# Reading a nanobody interface on a phosphopantetheine attachment site domain

Target, a phosphopantetheine attachment site domain from Roseobacteraceae: MADTAQLAEKILEFLRDEIDDEDVALDAQTALFSDGLIDSFAMAGLIEFLEEETGKTIAQSDVVLENFDSIEKIVAFLSQD

Starting nanobody, numbered sequentially from its first residue: QVQLVESGGGLVQAGGSLRLSCAASRRLDNYPDMAWFRQAPGKEREFVAKIMWVFGVTTYGDSVKGRFTISRDKGKNTVYLQMDSLKPEDTAVYYCAAFEYLRVGGRRVRADYWGQGTQVTVSS

Modelled complex:
Amino acid sequence: MADTAQLAEKILEFLRDEIDDEDVALDAQTALFSDGLIDSFAMAGLIEFLEEETGKTIAQSDVVLENFDSIEKIVAFLSQD
Amino acid sequence: QVQLVESGGGLVQAGGSLRLSCAASRRLDNYPDMAWFRQAPGKEREFVAKIMWVFGVTTYGDSVKGRFTISRDKGKNTVYLQMDSLKPEDTAVYYCAAFEYLRVGGRRVRADYWGQGTQVTVSS
């Protein structure tokens, strides 16, 4: 059974690779976009990564801060039916 | 291909206001940025403001921060630049830009689209 903890860990690893900044503390509650931590180029990559990992299609209308501004929010959004 | 059409430029007295509009010819996919740049004669093109289309997160150049506001209307595929407290130094051709992030040969690349520009002239 794939679980939300494994997805969260994979997202964390993806984002650490994208940021490439050892001084950034990144956890499941860290604001990703509203504080400018992740740019639009990285966001496009993140969406592709999430679709590959989950097999889901993410509608652009669902890509809003309420669903995407932290790892915790992303996992909750993708765990819905 | 995307066409960007700017409007709203003109002549205005120092201290005045103008609102620029930029309409895109189609909806932009792939989580675009929309932006304003400007170029005065003999100078390099200068960043003015950017908005992440999907989230509405904005960024401003230091010279316009607090005076200019970028906004968007998703239904009209249009971005706006509200310019207040205008100075003669703001005189320039203002360009709308859009940045789309595409996948080509397995790599993410940025496609840049530019409008033709609209003249803003601020008299002293």

Every structure and every outcome below is computed; none has been measured in an assay.

## CDR2 beside F33 and V63

What happens to predicted binding when two CDR2 residues both become tyrosine, through F55Y and V57Y? In the parent sequence, the binder's F55 packs against the target's F33, M43, V63, V64, L65 and F68, while the binder's V57 only grazes the target's F33 and S34.

The mutant is a far poorer predicted binder, so the parent sequence stays. The model gives no reliable placement for either tyrosine, so new contacts cannot be read. One plausible factor is that F55Y brings a polar hydroxyl into a largely hydrophobic setting, but the two changes are not separated.

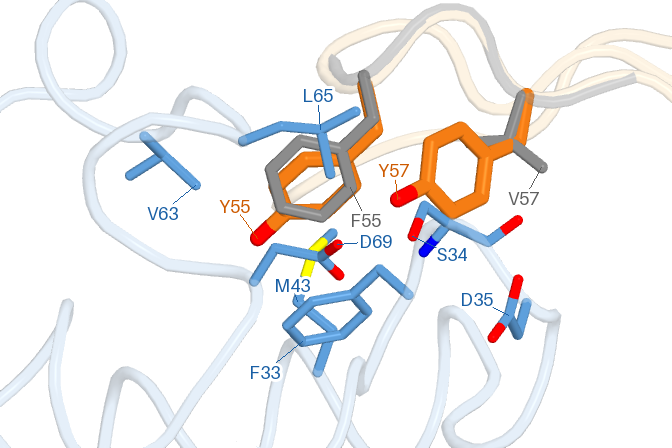
F55Y and V57Y near the target's F33, M43, V63 and L65, with old side chains gray, new ones orange and target residues blue. The close-ups each come from a single predicted structure, whose polar contacts are dashed; only those that persist from model to model count as bonds in the text.

## Three loops around S40 and F41

Now take one change in each loop: N30F in CDR1, V57T in CDR2 and Y101P in CDR3. The binder's N30 has no steady target contact, V57 grazes the target's F33 and S34, and Y101 packs on the target's S40 and F41. Does the combination help?

It does: the mutant outperforms the parent sequence in silico and replaces it. T57 now hydrogen-bonds to the backbone of the target's F33 and packs on F33, S34 and L65. P101 packs on the target's F41 and A44, whereas F30 still makes no steady contact. Threonine's mix of a hydroxyl and a methyl group probably suits this spot, though the gain belongs to all three changes together.

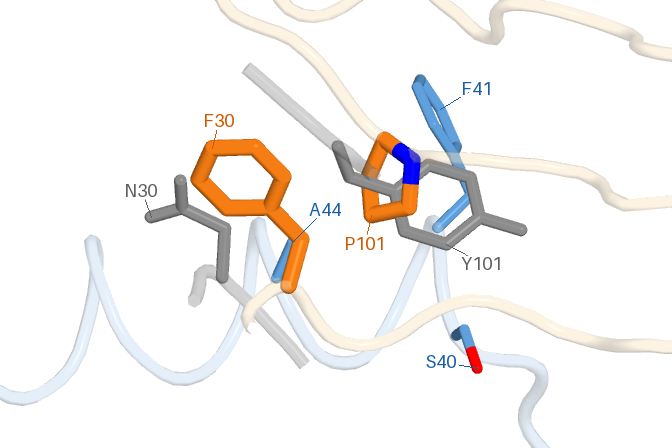
Y101P and N30F, with the target's S40, F41 and A44.

Can two conservative changes, T57S and R108K, be tolerated? The binder's T57 makes the contacts just described. Its R108 forms a salt bridge with the target's E18, hydrogen-bonds to the backbone of F41 and packs on F41 and G45.

Computed binding goes down sharply, and the parent sequence is kept. S57 keeps the hydrogen bond to F33's backbone but packs only on S34. K108 keeps the salt bridge and the packing on F41, yet loses the hydrogen bond and the contact with G45. The smaller serine and the lost arginine contacts may both contribute.

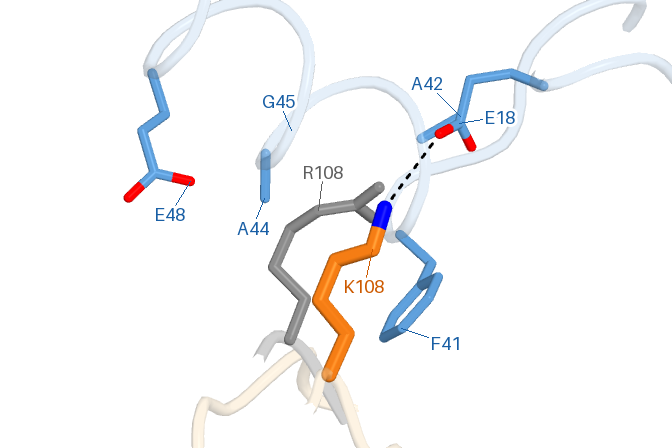
R108K beside the target's E18, F41 and G45.

Suppose R108K is paired instead with D33E, which lengthens an acidic side chain in CDR1. The binder's D33 packs on the target's S40 and hydrogen-bonds to its side chain and backbone, although it also sits near the like-charged D39. R108 is as before. What is the expected effect?

Predicted affinity is much lower, so this mutant is set aside. E33 packs on the target's D39 and S40 and keeps a hydrogen bond to S40's backbone, but not the one to its side chain. K108 now only packs on F41. The missing salt bridge to E18 is a likely cost, but D33E may matter as well.

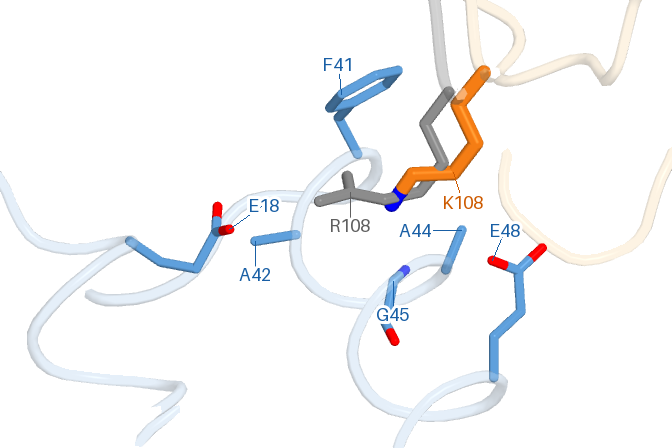
R108K, drawn with the target's E18, F41, A44 and G45.

## The edges of CDR1 and CDR3

Next come P32I in CDR1 and R110Q in CDR3. The binder's P32 meets the target through a backbone hydrogen bond to S40, and R110 lies at the margin of F41. Is the pair expected to help or hurt?

It is expected to help, and the mutant becomes the new parent sequence. I32 keeps the backbone hydrogen bond to the target's S40, and Q110 packs more firmly on F41. A backbone hydrogen bond from the binder's Y31 to S40 disappears. Better packing by the uncharged glutamine may contribute, but the two changes cannot be ranked.

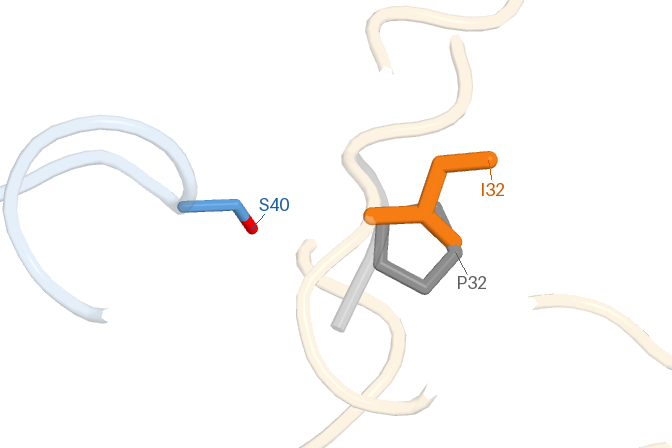
P32I next to the target's S40.

Can residues that do not touch the target still matter? D29A in CDR1 and V104I in CDR3 put the question, since neither the binder's D29 nor its V104 has a steady target contact.

The mutant is a better predicted binder and is carried forward. A29 and I104 remain without steady contacts; the one gain is elsewhere, where the binder's P101 now also packs on the target's S40. The contacts do not explain how either change would bring this about.

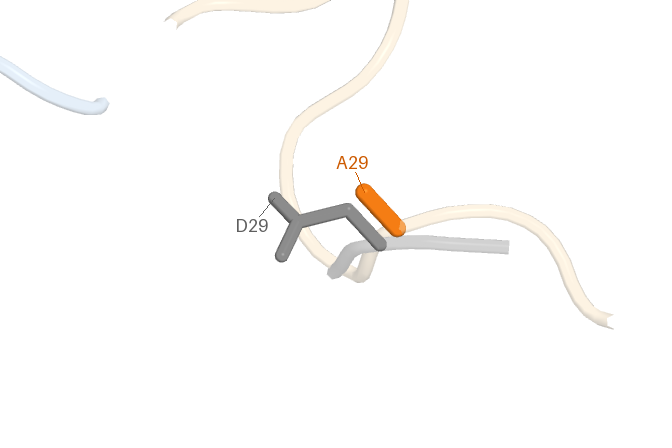
D29A, with no target residue close enough to be drawn.

## CDR1 and CDR2 across the hydrophobic face

What if Y31F removes a hydroxyl while F55N swaps an aromatic ring for a small polar group? The binder's Y31 packs on the target's M43, A44 and I47. Its F55 packs on F33, M43, V63, V64 and L65.

The mutant underperforms badly in silico, and the parent sequence stands. Neither new residue has a reliable modelled placement. Polar asparagine is probably a poor substitute for phenylalanine among these hydrophobic neighbors, but the share due to Y31F is unknown.

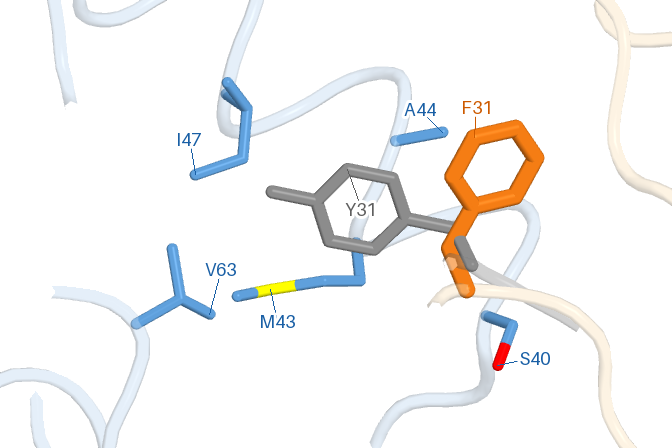
Y31F laid onto the earlier design's pose, near the target's S40, M43, A44 and I47.

Would more aromatic bulk help? Consider F30W in CDR1 with V109W in CDR3. The binder's F30 now packs on the target's Q60 and V63, while V109 has only a marginal contact with F41.

Predicted affinity falls a long way, so neither change is retained. The model does not place either tryptophan reliably. Added bulk may be hard to fit, but these results cannot say at which position.

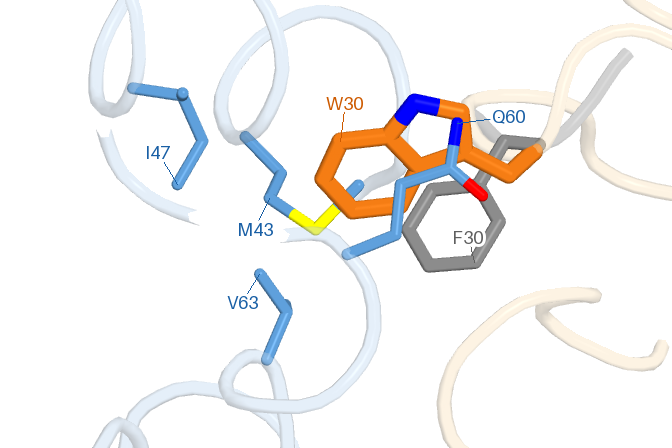
F30W near the target's M43, I47, Q60 and V63.

Try opposite chemistry at two positions: F30D adds a charge and T57I removes a hydroxyl. F30 packs on the target's Q60 and V63; T57 hydrogen-bonds to F33's backbone and packs on F33, S34 and L65.

This mutant is a much poorer predicted binder and is not carried forward. D30 keeps Q60 but loses V63, and I57 keeps its packing but loses the hydrogen bond. The binder's P101 also loses S40. A charged group near V63 is probably unfavorable, with the lost hydrogen bond a second possible cost.

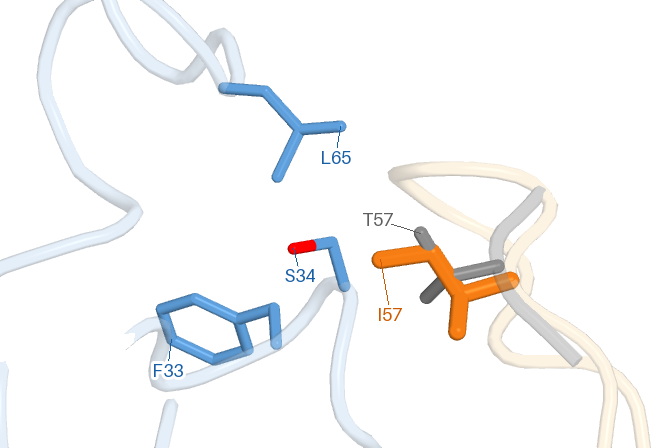
T57I with the target's F33, S34 and L65.

How do D33P and F55S fare together? One replaces the acidic residue that hydrogen-bonds to the target's S40 near D39; the other shrinks the aromatic residue packed on F33, M43, V63, V64 and L65.

Computed binding drops heavily, leaving the parent sequence unchanged. No dependable contacts can be assigned to P33 or S55. Proline's side chain cannot replace aspartate's hydrogen bonds, and serine offers far less hydrophobic surface, so either loss could matter.

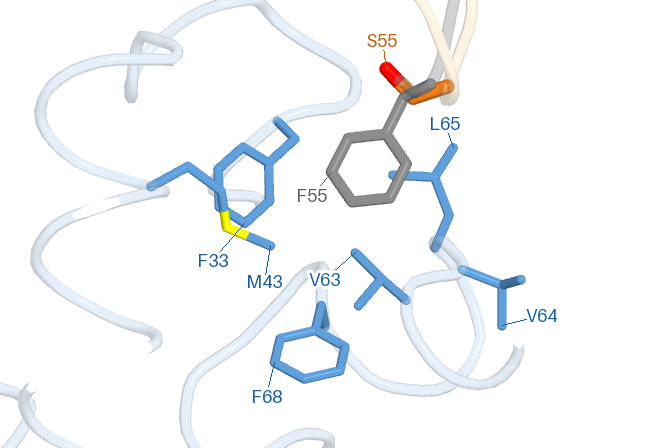
F55S laid onto the earlier design's pose, by the target's F33, M43, V63 and L65.

Here is a subtler CDR1 pair: F30W with I32V. F30 packs on the target's Q60 and V63, and I32 makes a backbone hydrogen bond to S40.

The mutant is a poorer predicted binder, and the parent sequence remains. W30 keeps Q60 but loses V63, while V32 preserves the backbone hydrogen bond. The lost hydrophobic contact at V63 may explain part of the decline, though I32V is not cleared.

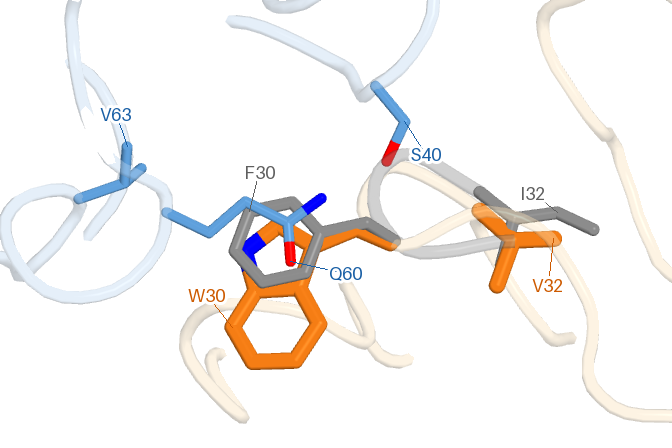
F30W and I32V near the target's S40, Q60 and V63.

## From the hydrophobic face to E18 and E48

What follows from M52L, F55S and R103S together? The binder's M52 packs on the target's F33, S40 and M43, F55 sits in its hydrophobic setting, and R103 forms a salt bridge with E48.

Predicted affinity is far lower, so all three changes are dropped. The whole modelled pose shifts: L52 packs on G36 and D39, S55 has only marginal contacts around F33 to G36, and S103 merely grazes Q60. F30 moves onto F33, V64 and L65. Losing a large hydrophobic side chain and a positive charge probably weakens the original arrangement, but no single change can be blamed.

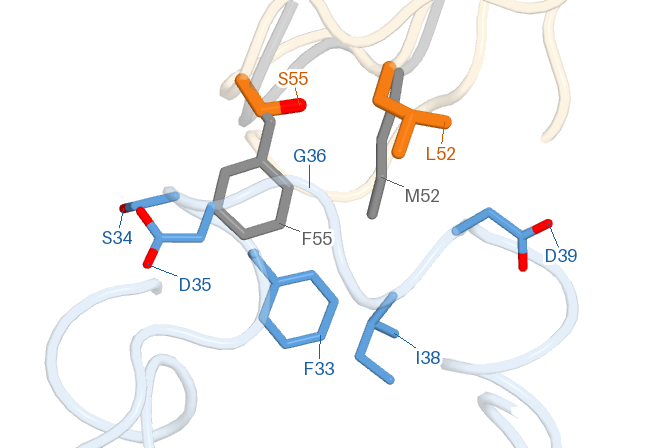
F55S and M52L, with the old binder laid onto the new pose around the target's F33, D35, G36 and D39.

Can F30S and T57V compensate for each other, one adding a hydroxyl and the other removing one? F30 packs on the target's Q60 and V63; T57 combines packing with a hydrogen bond to F33's backbone.

They do not, according to the prediction: the mutant underperforms, and the parent sequence stays. S30 gains a hydrogen bond to Q60 but loses the packing on V63. V57 retains all of T57's packing but not its hydrogen bond. R108 gains packing on A44, while P101 loses S40. The missing hydrogen bond at position 57 is a reasonable suspect, alongside the smaller residue at 30.

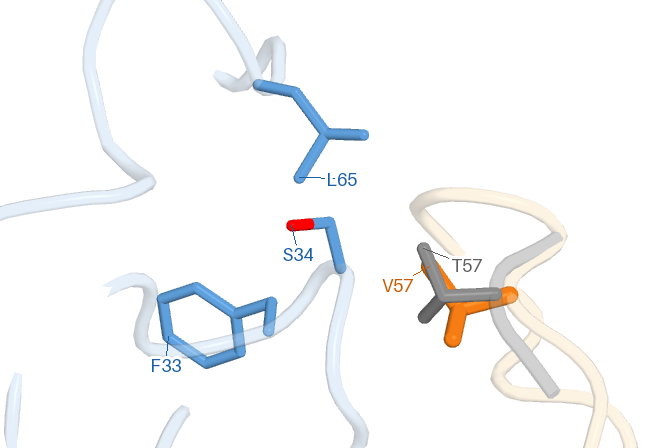
T57V with the target's F33, S34 and L65.

Turn to R108T and V109T in CDR3. R108 joins the target's E18 by a salt bridge and also engages F41 and G45; V109 barely reaches F41. Is the pair expected to be neutral?

Far from it: computed binding goes down greatly, and the changes are rejected. Neither threonine has a steady target contact. Elsewhere, the binder's R103 loses its salt bridge with E48, P101 loses S40 and Q110 loses F41. Removing arginine's positive charge likely matters, although V109T changes at the same time.

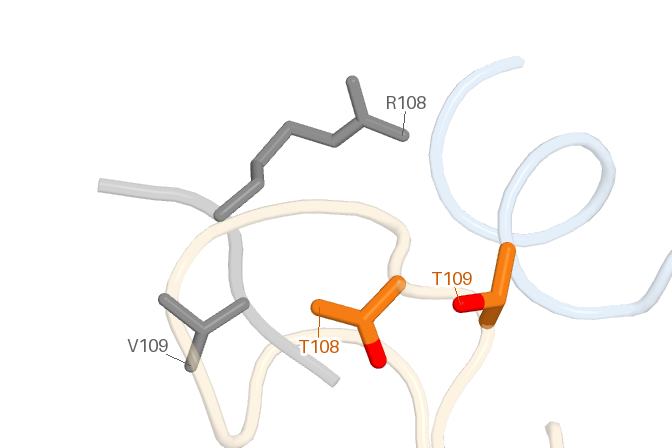
R108T and V109T, with the old binder laid onto the new pose and no target residue close enough to be drawn.

What does P101Y do alongside F30S and T57I? In the parent sequence, P101 packs on the target's S40, F41 and A44, while F30 and T57 make the contacts already seen.

The mutant is a far poorer predicted binder, so P101 is retained. Y101 gains a hydrogen bond to E48 and keeps F41 and A44, but loses S40. S30 trades packing for a hydrogen bond to Q60; I57 loses both its hydrogen bond and L65. The new polar contacts evidently do not offset the combined losses in the model.

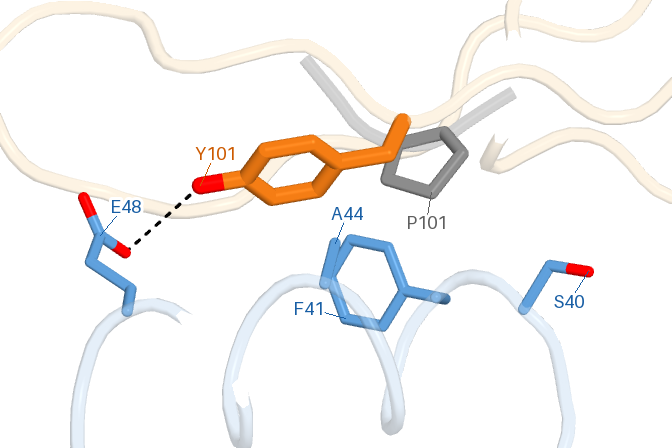
P101Y near the target's S40, F41, A44 and E48.

## CDR1 beside S40, and both flanks

Y31N and D33Y exchange aromatic and polar character within CDR1. The binder's Y31 packs on the target's M43, A44 and I47; D33 hydrogen-bonds to S40. Can the exchange work?

The prediction is strongly against it, and the parent sequence holds. Neither replacement is placed reliably. Asparagine provides less hydrophobic surface for M43 and I47, and tyrosine lacks aspartate's charge, so both positions are plausible sources of the loss.

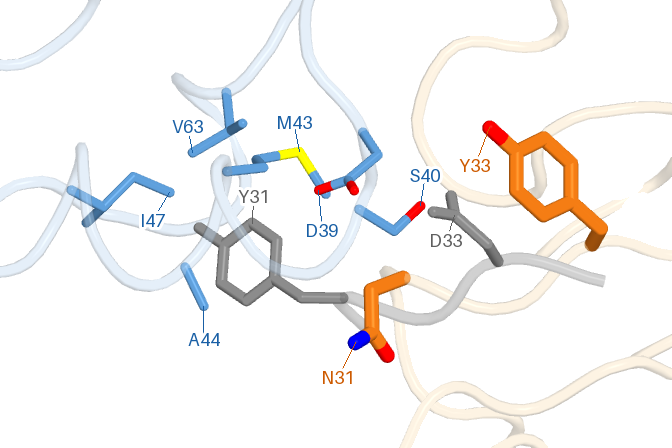
Y31N and D33Y, with the target's D39, S40, M43, A44 and I47.

Next, T57I and R103L replace polar or charged groups with hydrophobic ones. T57 hydrogen-bonds to the backbone of the target's F33, and R103 forms a salt bridge with E48.

Predicted affinity is lower, and neither change is adopted. I57 packs on F33 and S34 but loses L65 and the hydrogen bond. L103 only grazes E48, and P101 loses S40. Leucine cannot supply the positive charge that pairs with E48, a likely but unisolated cost.

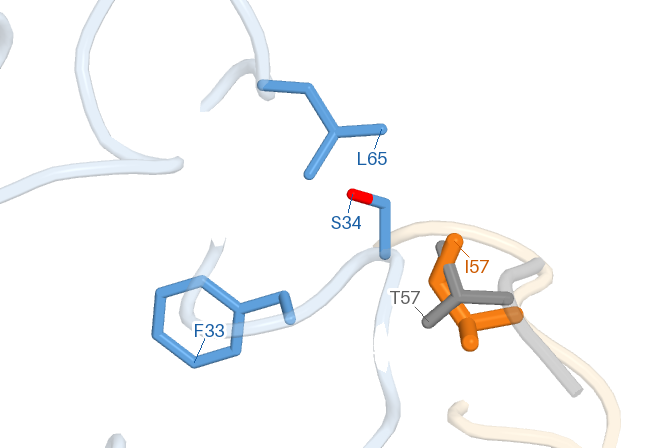
T57I beside the target's F33, S34 and L65.

Finally, consider neighbors Y31F and I32H. Y31 packs on the target's M43, A44 and I47, while I32 contributes a backbone hydrogen bond to S40.

The mutant is a much poorer predicted binder, so the parent sequence is unchanged. Neither F31 nor H32 has a reliable placement. Losing tyrosine's hydroxyl or introducing polar histidine may hurt, but the contacts cannot decide between them.

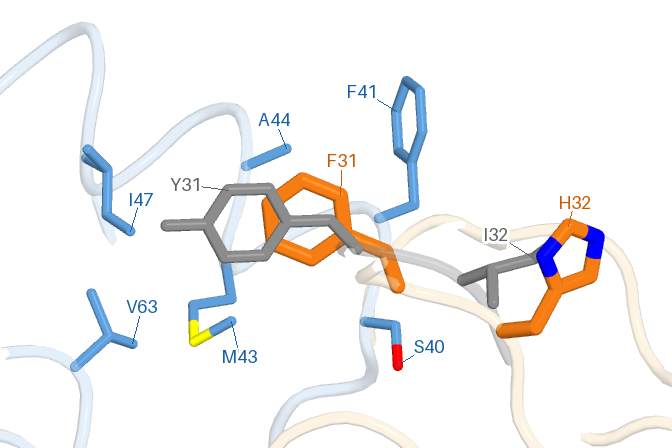
Y31F and I32H near the target's S40, F41, M43, A44 and I47.

## The complete interface

The overall best design is the parent sequence that carries N30F, V57T, Y101P, P32I, R110Q, D29A and V104I. It is a far better predicted binder than the starting nanobody: QVQLVESGGGLVQAGGSLRLSCAASRRLAFYIDMAWFRQAPGKEREFVAKIMWVFGTTTYGDSVKGRFTISRDKGKNTVYLQMDSLKPEDTAVYYCAAFEPLRIGGRRVQADYWGQGTQVTVSS

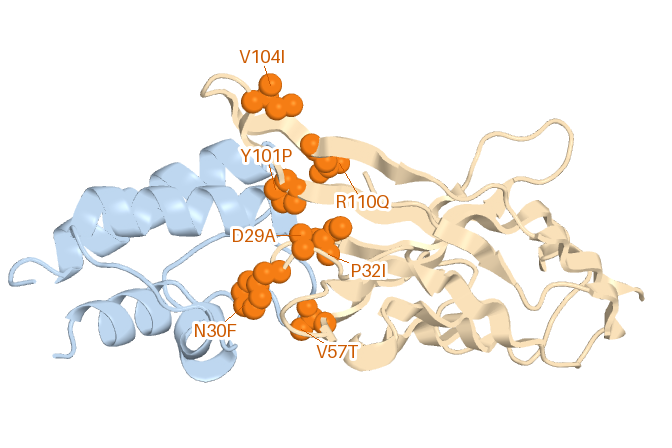
The whole final complex, target pale blue and binder pale orange, with side chains that differ from the start as orange spheres.

## What this target wants from a binder

The predictions favor a hydrophobic center with polar and charged contacts around it. At binder position 55, they favor phenylalanine against the target's F33, M43, V63, V64 and L65; tyrosine, asparagine and serine all appear in much poorer mutants. Y31 suits M43, A44 and I47, and M52 packs nearby. Phenylalanine at 30 is favored beside Q60 and V63 over the tryptophan, aspartate and serine tried there, though always with other changes present.

At position 57, threonine is the best-supported choice: it combines packing with a hydrogen bond to F33's backbone. Serine loses packing, while valine and isoleucine lose the hydrogen bond. D33 appears useful for S40 despite the nearby D39. Arginine is favored at 108 for E18 and F41, and at 103 for E48; lysine at 108 is not an equivalent replacement in the mutants tried.

Proline at 101, isoleucine at 32 and glutamine at 110 belong to the favored combination, but their separate contributions remain unknown. So do those of A29 and I104, which do not touch the target. The predictions advise against putting polar or charged groups in the hydrophobic center, removing the arginines that face E18 and E48, or assuming that extra aromatic bulk will help.